# Side-chain changes in a minibinder for a Sphingobacterium protein

The target is an Activator of Hsp90 ATPase homologue 1/2-like C-terminal domain-containing protein from Sphingobacterium, possibly a single domain of it. Its site is built mostly from helices and loops, and mixes aromatic side chains with charged ones.

Target sequence: MSQDIIHIERTYPISPAALWQAMTDKKKLKDWFFDIPNFSTEVGAEFEFSKMEQENKNFHQCQVLEVKPGELFRFTWRHPKLPQGNSIITWRFIPRRGATTLHLTHEGLEHFKDAGDQFSQERFETGWERILGDSLTKFIEKL

Starting binder, 73 residues: QPPAFEDPADEARFERLLRRATPEEARYLRLLAQQSEIMREAFRELAGGGTENGYYKFLFFYNMTPLEDWRDQ

Modelled complex:
Amino acid sequence: MSQDIIHIERTYPISPAALWQAMTDKKKLKDWFFDIPNFSTEVGAEFEFSKMEQENKNFHQCQVLEVKPGELFRFTWRHPKLPQGNSIITWRFIPRRGATTLHLTHEGLEHFKDAGDQFSQERFETGWERILGDSLTKFIEKL
Amino acid sequence: QPPAFEDPADEARFERLLRRATPEEARYLRLLAQQSEIMREAFRELAGGGTENGYYKFLFFYNMTPLEDWRDQ
Repeated sequence: MSQDIIHIERTYPISPAALWQAMTDKKKLKDWFFDIPNFSTEVGAEFEFSKMEQENKNFHQCQVLEVKPGELFRFTWRHPKLPQGNSIITWRFIPRRGATTLHLTHEGLEHFKDAGDQFSQERFETGWERILGDSLTKFIEKL
Repeated sequence: QPPAFEDPADEARFERLLRRATPEEARYLRLLAQQSEIMREAFRELAGGGTENGYYKFLFFYNMTPLEDWRDQ
């Protein structure tokens, strides 16, 4: 099986620095993404998102792998219920004339294929397209 | 179908969320809302403010959450 990799590109009419801030500032993340009190861009830092009080388990657990401010943010993503192994999410910020293209990859999804219908590549891709194409887009339009 | 949420405001917000979901998603979400307190709590926490961004956050969470995690304890 070829490695299943999600590739999404979206272009936003703001500078790379502005898009970087929208995606790495805790207050901005809380608006368009999630409330992540322990979010950090320090390599090795761990954080969680989509946490719910009664479901203190089985949530998105992440660790920062690589940071190039304004250019690249790479982190792991996993669930406690899945076999050992992590998926990897990479946000690349590509300068364009008067804009920035976000290139998102999410790889290593084969670790999740046996977790049930909720973990197909199509569902992950739909989730990313929706949060980037609707939520982040609307946040940026209000800047 | 009977209301999934005791608070009518939550029921109305949930119906608005379903209009942003695909038909397949909406079908599953209606079933989960009847059967899963975990799902109802996630909806209230993520989308209970009634904003479009809250709905997108909840739908993202739904898309990224294993079916098993919706089962009540």

All structures and binding outcomes here are computed, not measured in a laboratory. Each mutant is made from the running best, initially the starting binder, and compared with it. Residues belong to the binder unless identified as the target's.

## Asp69→Leu

Q: How does Asp69→Leu affect recognition of the target?

A: Predicted recognition suffers. Asp69, in the loop after helix 4, forms a salt bridge with target Lys81 and touches target Asn58. Leucine cannot keep the charge pair, which may matter in this background. The starting binder remains the running best.

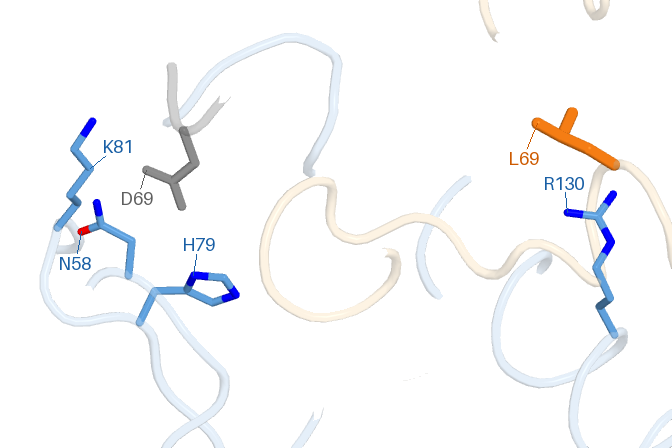
Asp69→Leu overlaid on the earlier pose, with the old side chain gray, the new one orange, and target residues including Asn58, His79 and Lys81 blue. These views use one predicted model apiece and draw its polar contacts as dashes; only those that persist from model to model count as bonds in the text.

## Leu67→Pro

Q: With Leu67→Pro, does the binder hold on any differently?

A: Yes, its modelled hold weakens. Leu67, in the same loop, rests against target Gln118. Proline shortens the side chain and restricts the backbone, but the mutant cannot be placed reliably, so the cause is uncertain.

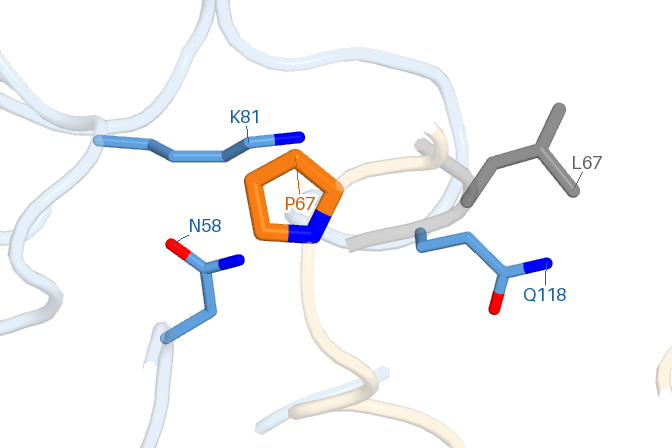
Leu67→Pro on the earlier pose, with target Asn58, Lys81 and Gln118.

## Glu45→Gln + Phe61→Leu + Asp69→Leu

Q: Is this mutant a gain, a loss or neutral for binding?

A: A predicted loss. Glu45 in helix 3 only grazes the target, while Phe61 in helix 4 lies against target Ser50, Met52, Phe59 and His60. Losing that ring may hurt, although Asp69→Leu is already unfavorable alone.

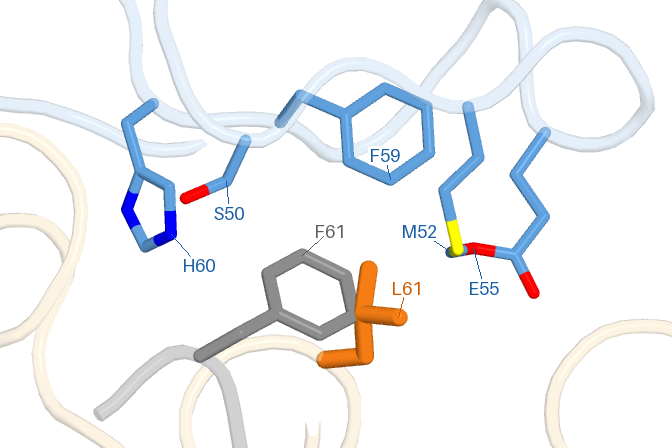
Phe61→Leu on the earlier pose, with target Ser50, Met52, Phe59 and His60.

## Pro66→Trp

Q: What does Pro66→Trp do to recognition?

A: Recognition is expected to suffer. Pro66 sits in the loop against target His79 and Phe119. Tryptophan may be too bulky there, and it also gives up proline's restraint on the backbone.

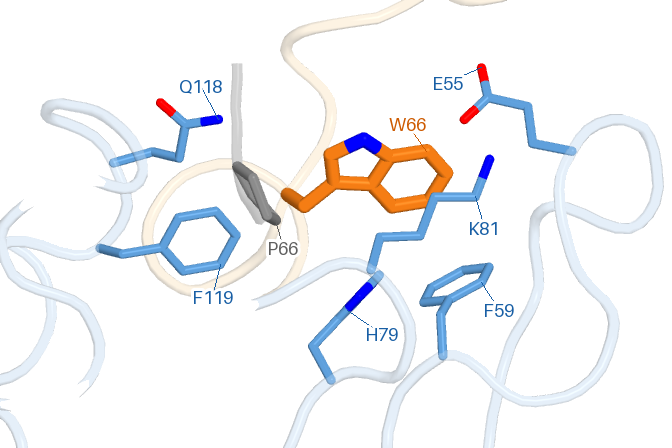
Pro66→Trp with target Phe59, His79, Lys81 and Phe119.

## Thr65→Lys

Q: Does swapping in Thr65→Lys alter the binder's hold?

A: Yes, it is predicted to loosen. Loop residue Thr65 makes only glancing contact with target His60, Gln118 and Phe119. A long, charged side chain may fit poorly, though such light contacts explain little.

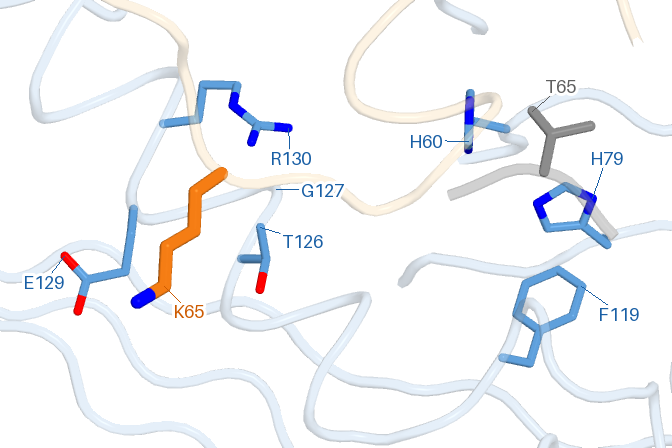
Thr65→Lys on the earlier pose, with target His60, His79 and Phe119.

## Ile38→Ser + Phe61→Ser + Tyr62→Leu

Q: Gain, loss or neutral for these changes together?

A: A computed loss. Ile38 in helix 3 and Phe61 both meet target Met52, while the backbone of Tyr62 hydrogen-bonds to target Arg123. The serines remove nonpolar surface, a plausible cost, but no change is isolated.

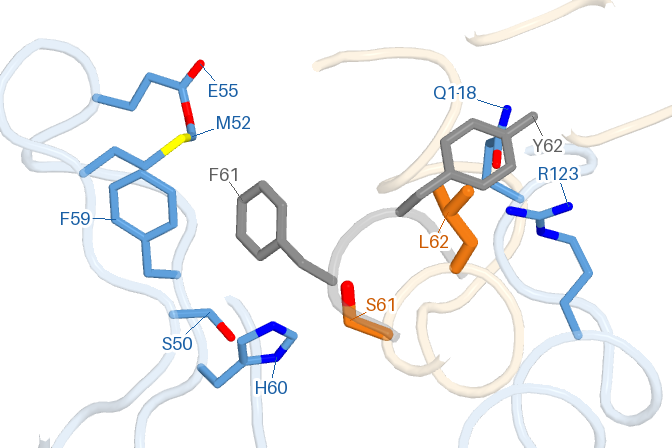
Phe61→Ser + Tyr62→Leu on the earlier pose, with target Met52, Phe59, His60 and Arg123.

## Leu59→Ser + Leu67→Gln + Glu68→Lys

Q: How does recognition respond to this combination?

A: It declines in the prediction. Leu59 in helix 4 leans on target Arg130, Leu67 on target Gln118, and Glu68 on target Lys81. Making the leucines polar could weaken packing, and Lys68 could repel the target's lysine.

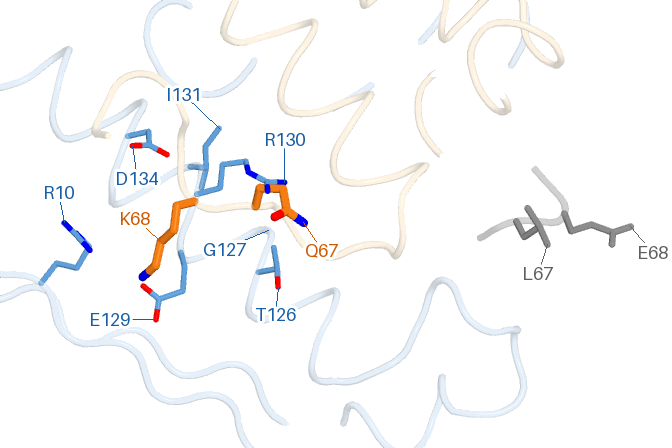
Leu67→Gln + Glu68→Lys on the earlier pose, with target Thr126, Glu129, Arg130 and Asp134.

## Glu52→Tyr + Met64→Ile + Asp69→His

Q: Does this mutant grip the target any differently?

A: Yes, its predicted grip is weaker. Glu52 and Asp69 form salt bridges with target Lys138 and Lys81 respectively, and both acids are removed. Met64 in helix 4 reaches target His60, Trp77 and Phe124, where branched isoleucine may fit less easily than flexible methionine.

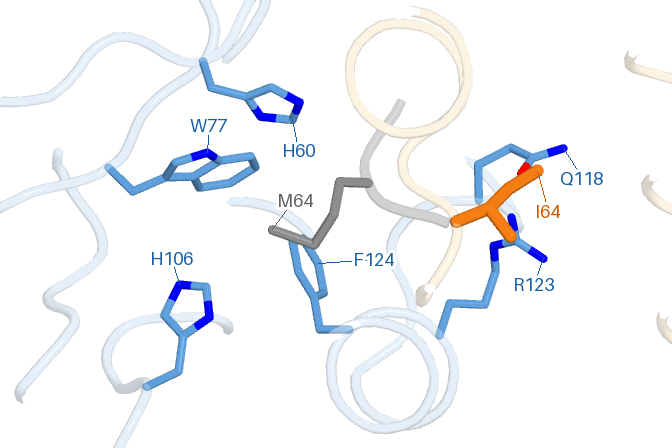
Met64→Ile on the earlier pose, with target His60, Trp77 and Phe124.

## Asp69→Ala

Q: Is Asp69→Ala a gain, a loss or neutral?

A: A modelled loss. Small alanine and larger leucine both fare worse than aspartate in the starting binder. This suggests that the missing salt bridge to target Lys81 matters more than size in this background.

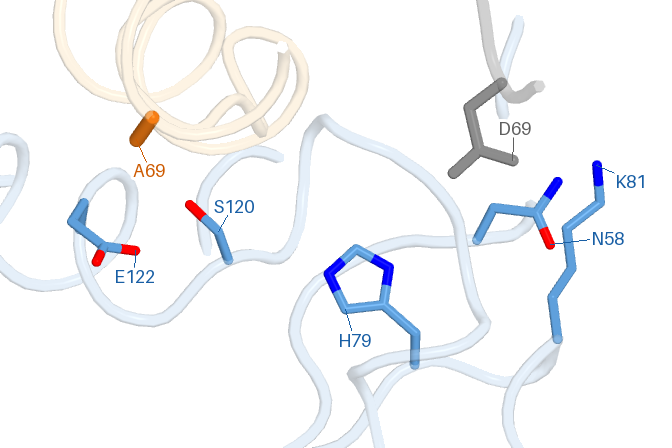
Asp69→Ala on the earlier pose, with target Asn58, His79 and Lys81.

## Tyr62→Asp

Q: What is the effect of Tyr62→Asp on recognition?

A: Predicted recognition worsens. Tyr62 in helix 4 bonds to target Arg123 through its backbone, which aspartate could also do, so that contact does not explain the result.

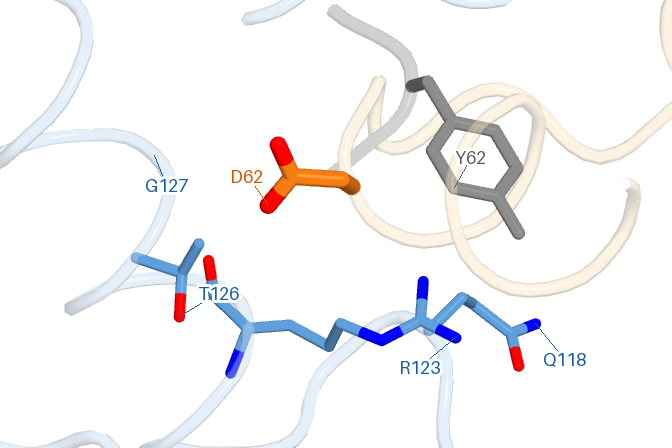
Tyr62→Asp with target Gln118, Arg123, Thr126 and Gly127.

## Tyr56→Asp

Q: If we swap in Tyr56→Asp, does the hold change?

A: Yes, the binder is predicted to hold on far better, and this mutant becomes the running best. Tyr56 in helix 4 lies against target Arg130, Asp134 and Ser135. Aspartate keeps the first two contacts but brings its negative charge close to that of target Asp134.

Elsewhere, Ile38 now meets target Phe59 and Phe60 reaches target Trp77, while Asp69 loses its salt bridge and Arg20 approaches the like-charged target Lys138. The local chemistry does not explain the gain, which may come from a reseating of the wider interface.

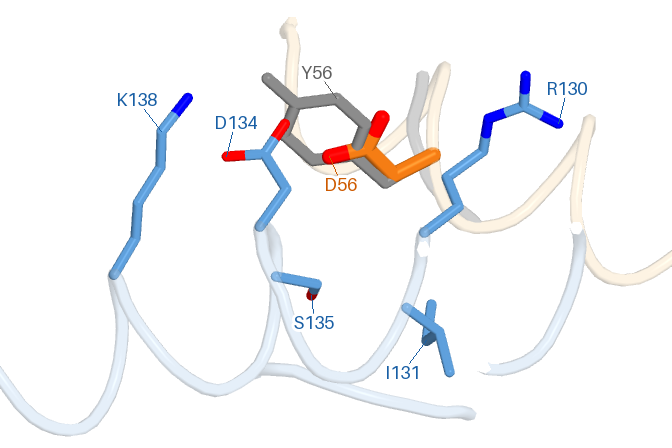
Tyr56→Asp with target Arg130, Asp134, Ser135 and Lys138.

## Glu41→Trp + Phe60→Gln + Pro66→Leu

Q: Should this mutant be labelled gain, loss or neutral?

A: A large predicted loss. Phe60 in helix 4 nestles among target Phe33, Phe34, Trp77, Gly127, Trp128 and Ile131, a nonpolar pocket that glutamine probably suits poorly. Replacing Pro66, which meets target His79, Leu82 and Phe119, or the peripheral Glu41 may add to the cost.

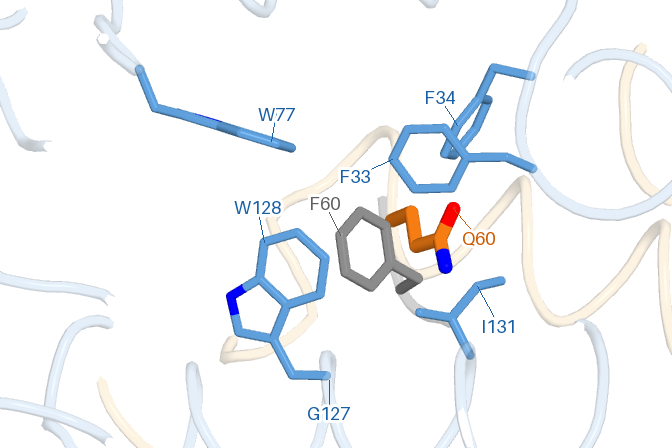
Phe60→Gln on the earlier pose, with target Phe33, Phe34, Trp77, Trp128 and Ile131.

## Met64→Tyr + Thr65→Met + Asp69→Leu

Q: How well does the binder recognise the target after these changes?

A: Far less well, by prediction. Met64 fits against target Trp77, Phe124, Gly127 and Trp128, where a rigid tyrosine may be crowded. Methionine at 65 also lacks threonine's hydroxyl for bonding to target His60. The share due to Asp69→Leu is unknown.

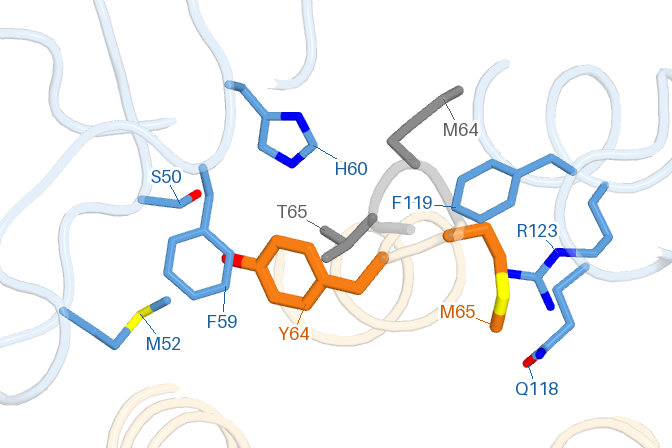
Met64→Tyr + Thr65→Met on the earlier pose, with target Phe59, His60 and Phe119.

## Ile38→Ser + Asn63→Ser + Met64→Phe

Q: Does this combination change how the binder holds on?

A: Yes, the computed hold is much weaker. Ile38 contacts target Phe59, and Asn63 hydrogen-bonds to target Arg123, so shorter serines may fall out of reach. A ring at 64 again accompanies a large loss, hinting at a shape mismatch without proving it.

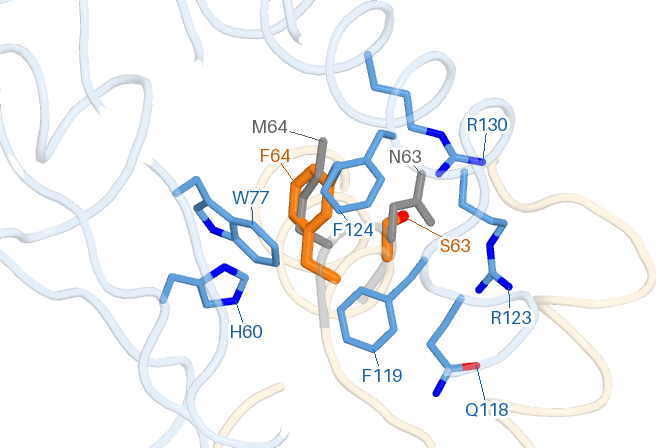
Asn63→Ser + Met64→Phe with target His60, Trp77, Arg123 and Phe124.

## Ala21→Leu + Asn53→Asp + Pro66→Val

Q: For binding, is this set a gain, a loss or neutral?

A: A large modelled loss. Asn53 in helix 4 hydrogen-bonds to target Ser135 and the backbone of target Asp31. Aspartate lacks the amide donor and could be repelled by that acidic neighbor. Valine may also disturb the loop at 66, while Ala21 only brushes target Arg130.

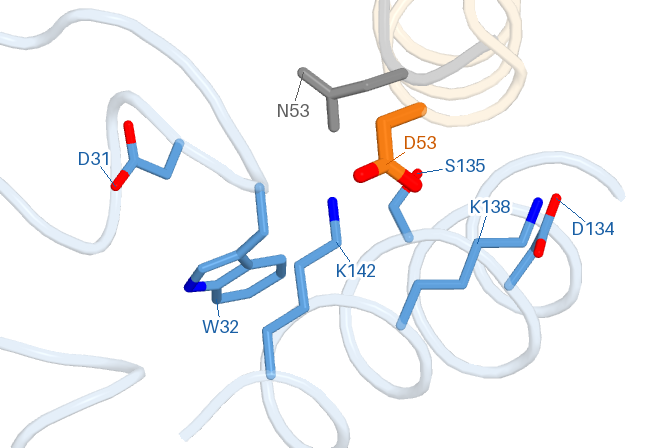
Asn53→Asp with target Asp31, Trp32, Asp134 and Ser135.

## Asn53→Lys + Phe60→Asp + Phe61→Asn

Q: What do these changes together do to recognition?

A: Predicted recognition falls sharply. Aspartate would put a charge in the nonpolar pocket that Phe60 fills, and asparagine removes the ring lying against target Phe34, Ser50, Phe59 and His60. Lysine may also disrupt the hydrogen bonds at 53. Any of these could contribute.

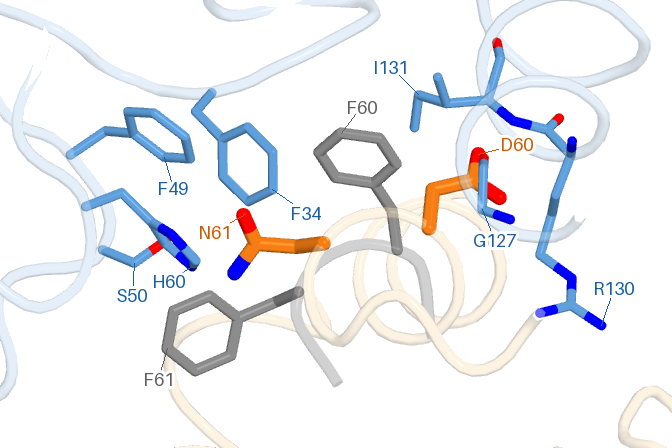
Phe60→Asp + Phe61→Asn on the earlier pose, with target Phe34, Ser50, His60 and Ile131.

## Glu45→Gln + Leu67→Pro + Asp69→Leu

Q: With these three swapped in, is the hold any different?

A: Yes, the predicted hold improves, and all three enter the running best. Gln45 settles against target Met52, which glutamate only skims. Pro67 meets target Phe119, replacing leucine's faint contact with target Gln118. Leu69 keeps aspartate's contacts with target Phe59 and Lys81 and adds target His79 and Leu82, although Met64 slips away from target Gly127.

Leu67→Pro and Asp69→Leu are each unfavorable alone in the starting binder. Here Asp69 has no salt bridge left to lose, so extra nonpolar contact may come cheaply. Background and companion changes both differ, however, so their effects cannot be separated.

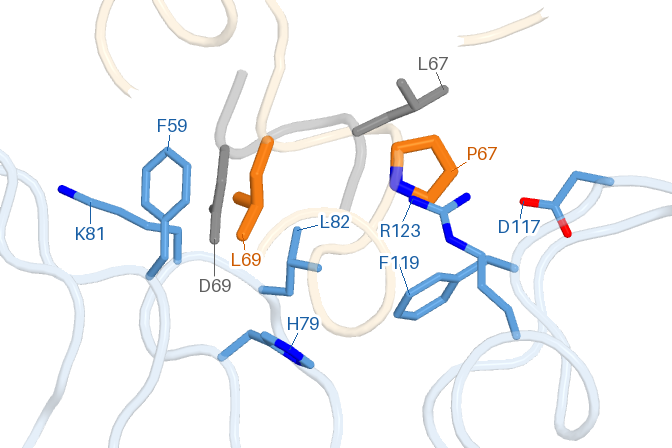
Leu67→Pro + Asp69→Leu with target Phe59, His79, Lys81, Leu82 and Phe119.

## Tyr28→Arg + Leu31→Glu + Asp56→Tyr

Q: Does this mutant count as a gain, a loss or neutral?

A: A computed gain, and all three changes join the running best. Restored Tyr56 removes the acid beside target Asp134, lies against target Arg130, Asp134 and Ser135, and hydrogen-bonds to target Lys138. In helix 2, Arg28 sits near the like-charged target Arg123, and position 31 has no consistent contact before or after.

Ile38 and Gln45 gain hydrogen bonds to target Asn56 and Glu53 respectively, while Arg20 loses a salt bridge to target Asp134. Since tyrosine fares far worse than aspartate in the starting binder, the preference at 56 may depend on context, or the helix 2 changes may carry the gain.

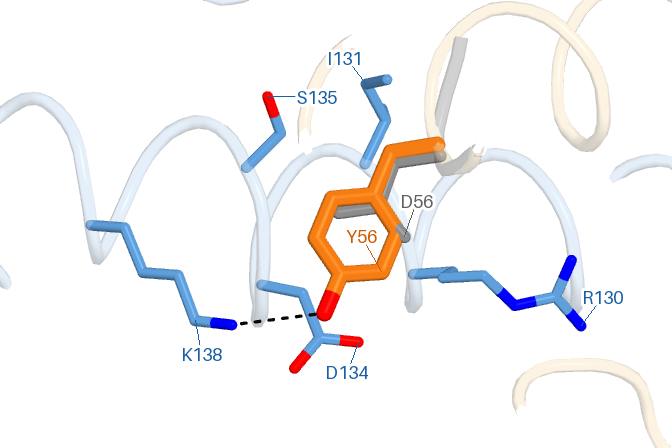
Asp56→Tyr with target Arg130, Asp134, Ser135 and Lys138.

## Phe60→Val + Phe61→Thr + Asn63→Gln

Q: How is recognition affected by these changes?

A: It is predicted to suffer greatly, and the running best stays. Val60 reaches only target Phe34 and Ile131, probably leaving the pocket underfilled. Thr61 hydrogen-bonds to target Ser50 and still meets target Phe59, but loses the ring's other contacts. Gln63 touches target Thr126 instead of Arg123 and Gly127. Lost aromatic packing is a likely cost, though no change is isolated.

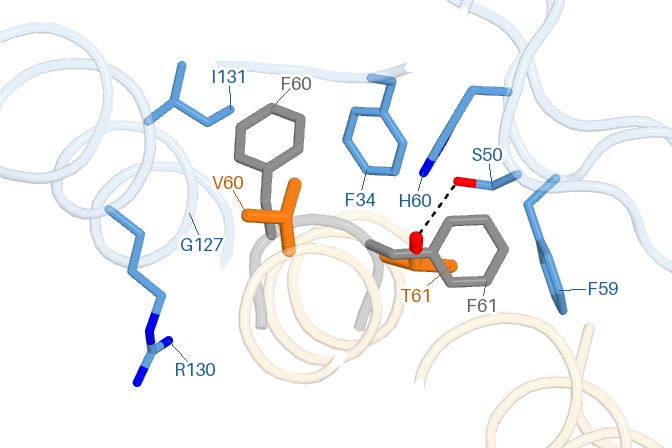
Phe60→Val + Phe61→Thr with target Phe34, Ser50, Phe59 and Ile131.

## Tyr28→Arg + Leu31→Glu + Glu45→Gln + Leu67→Pro + Asp69→Leu

The overall best carries these five changes, with tyrosine back at 56. Its interface is modelled with confidence, and it is predicted to bind far better than the starting binder.

Final binder: QPPAFEDPADEARFERLLRRATPEEARRLRELAQQSEIMREAFRQLAGGGTENGYYKFLFFYNMTPPELWRDQ

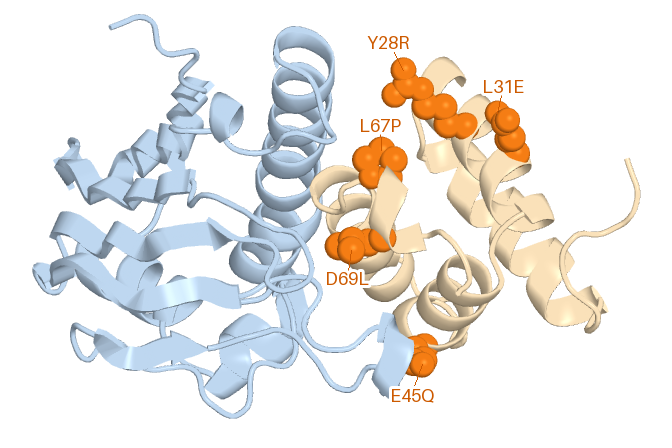
The final complex, with the target pale blue, the binder pale orange and side chains that differ from the start as orange spheres.

## What this target wants from a binder

The predictions favor a nonpolar core on helix 4: an aromatic ring at 60 in the pocket around target Phe33, Phe34 and Trp128, another at 61 against target Phe59 and His60, and flexible methionine at 64 beside target Trp77 and Phe124. Polar partners surround it, with Glu25 and Glu52 pairing with target Arg130 and Lys138, and Asn53 and Thr65 bonding to target Asp31 and His60.

In the following loop, they favor proline at 66. Pro67 and Leu69 are favored together with Gln45 once the salt bridge at 69 is gone, and the choice between tyrosine and aspartate at 56 is best judged in each background.

They disfavor small or polar residues at 60 and 61, branched or aromatic ones at 64, charges at 53 and long side chains at 65, although most of that evidence comes from mutants with several changes.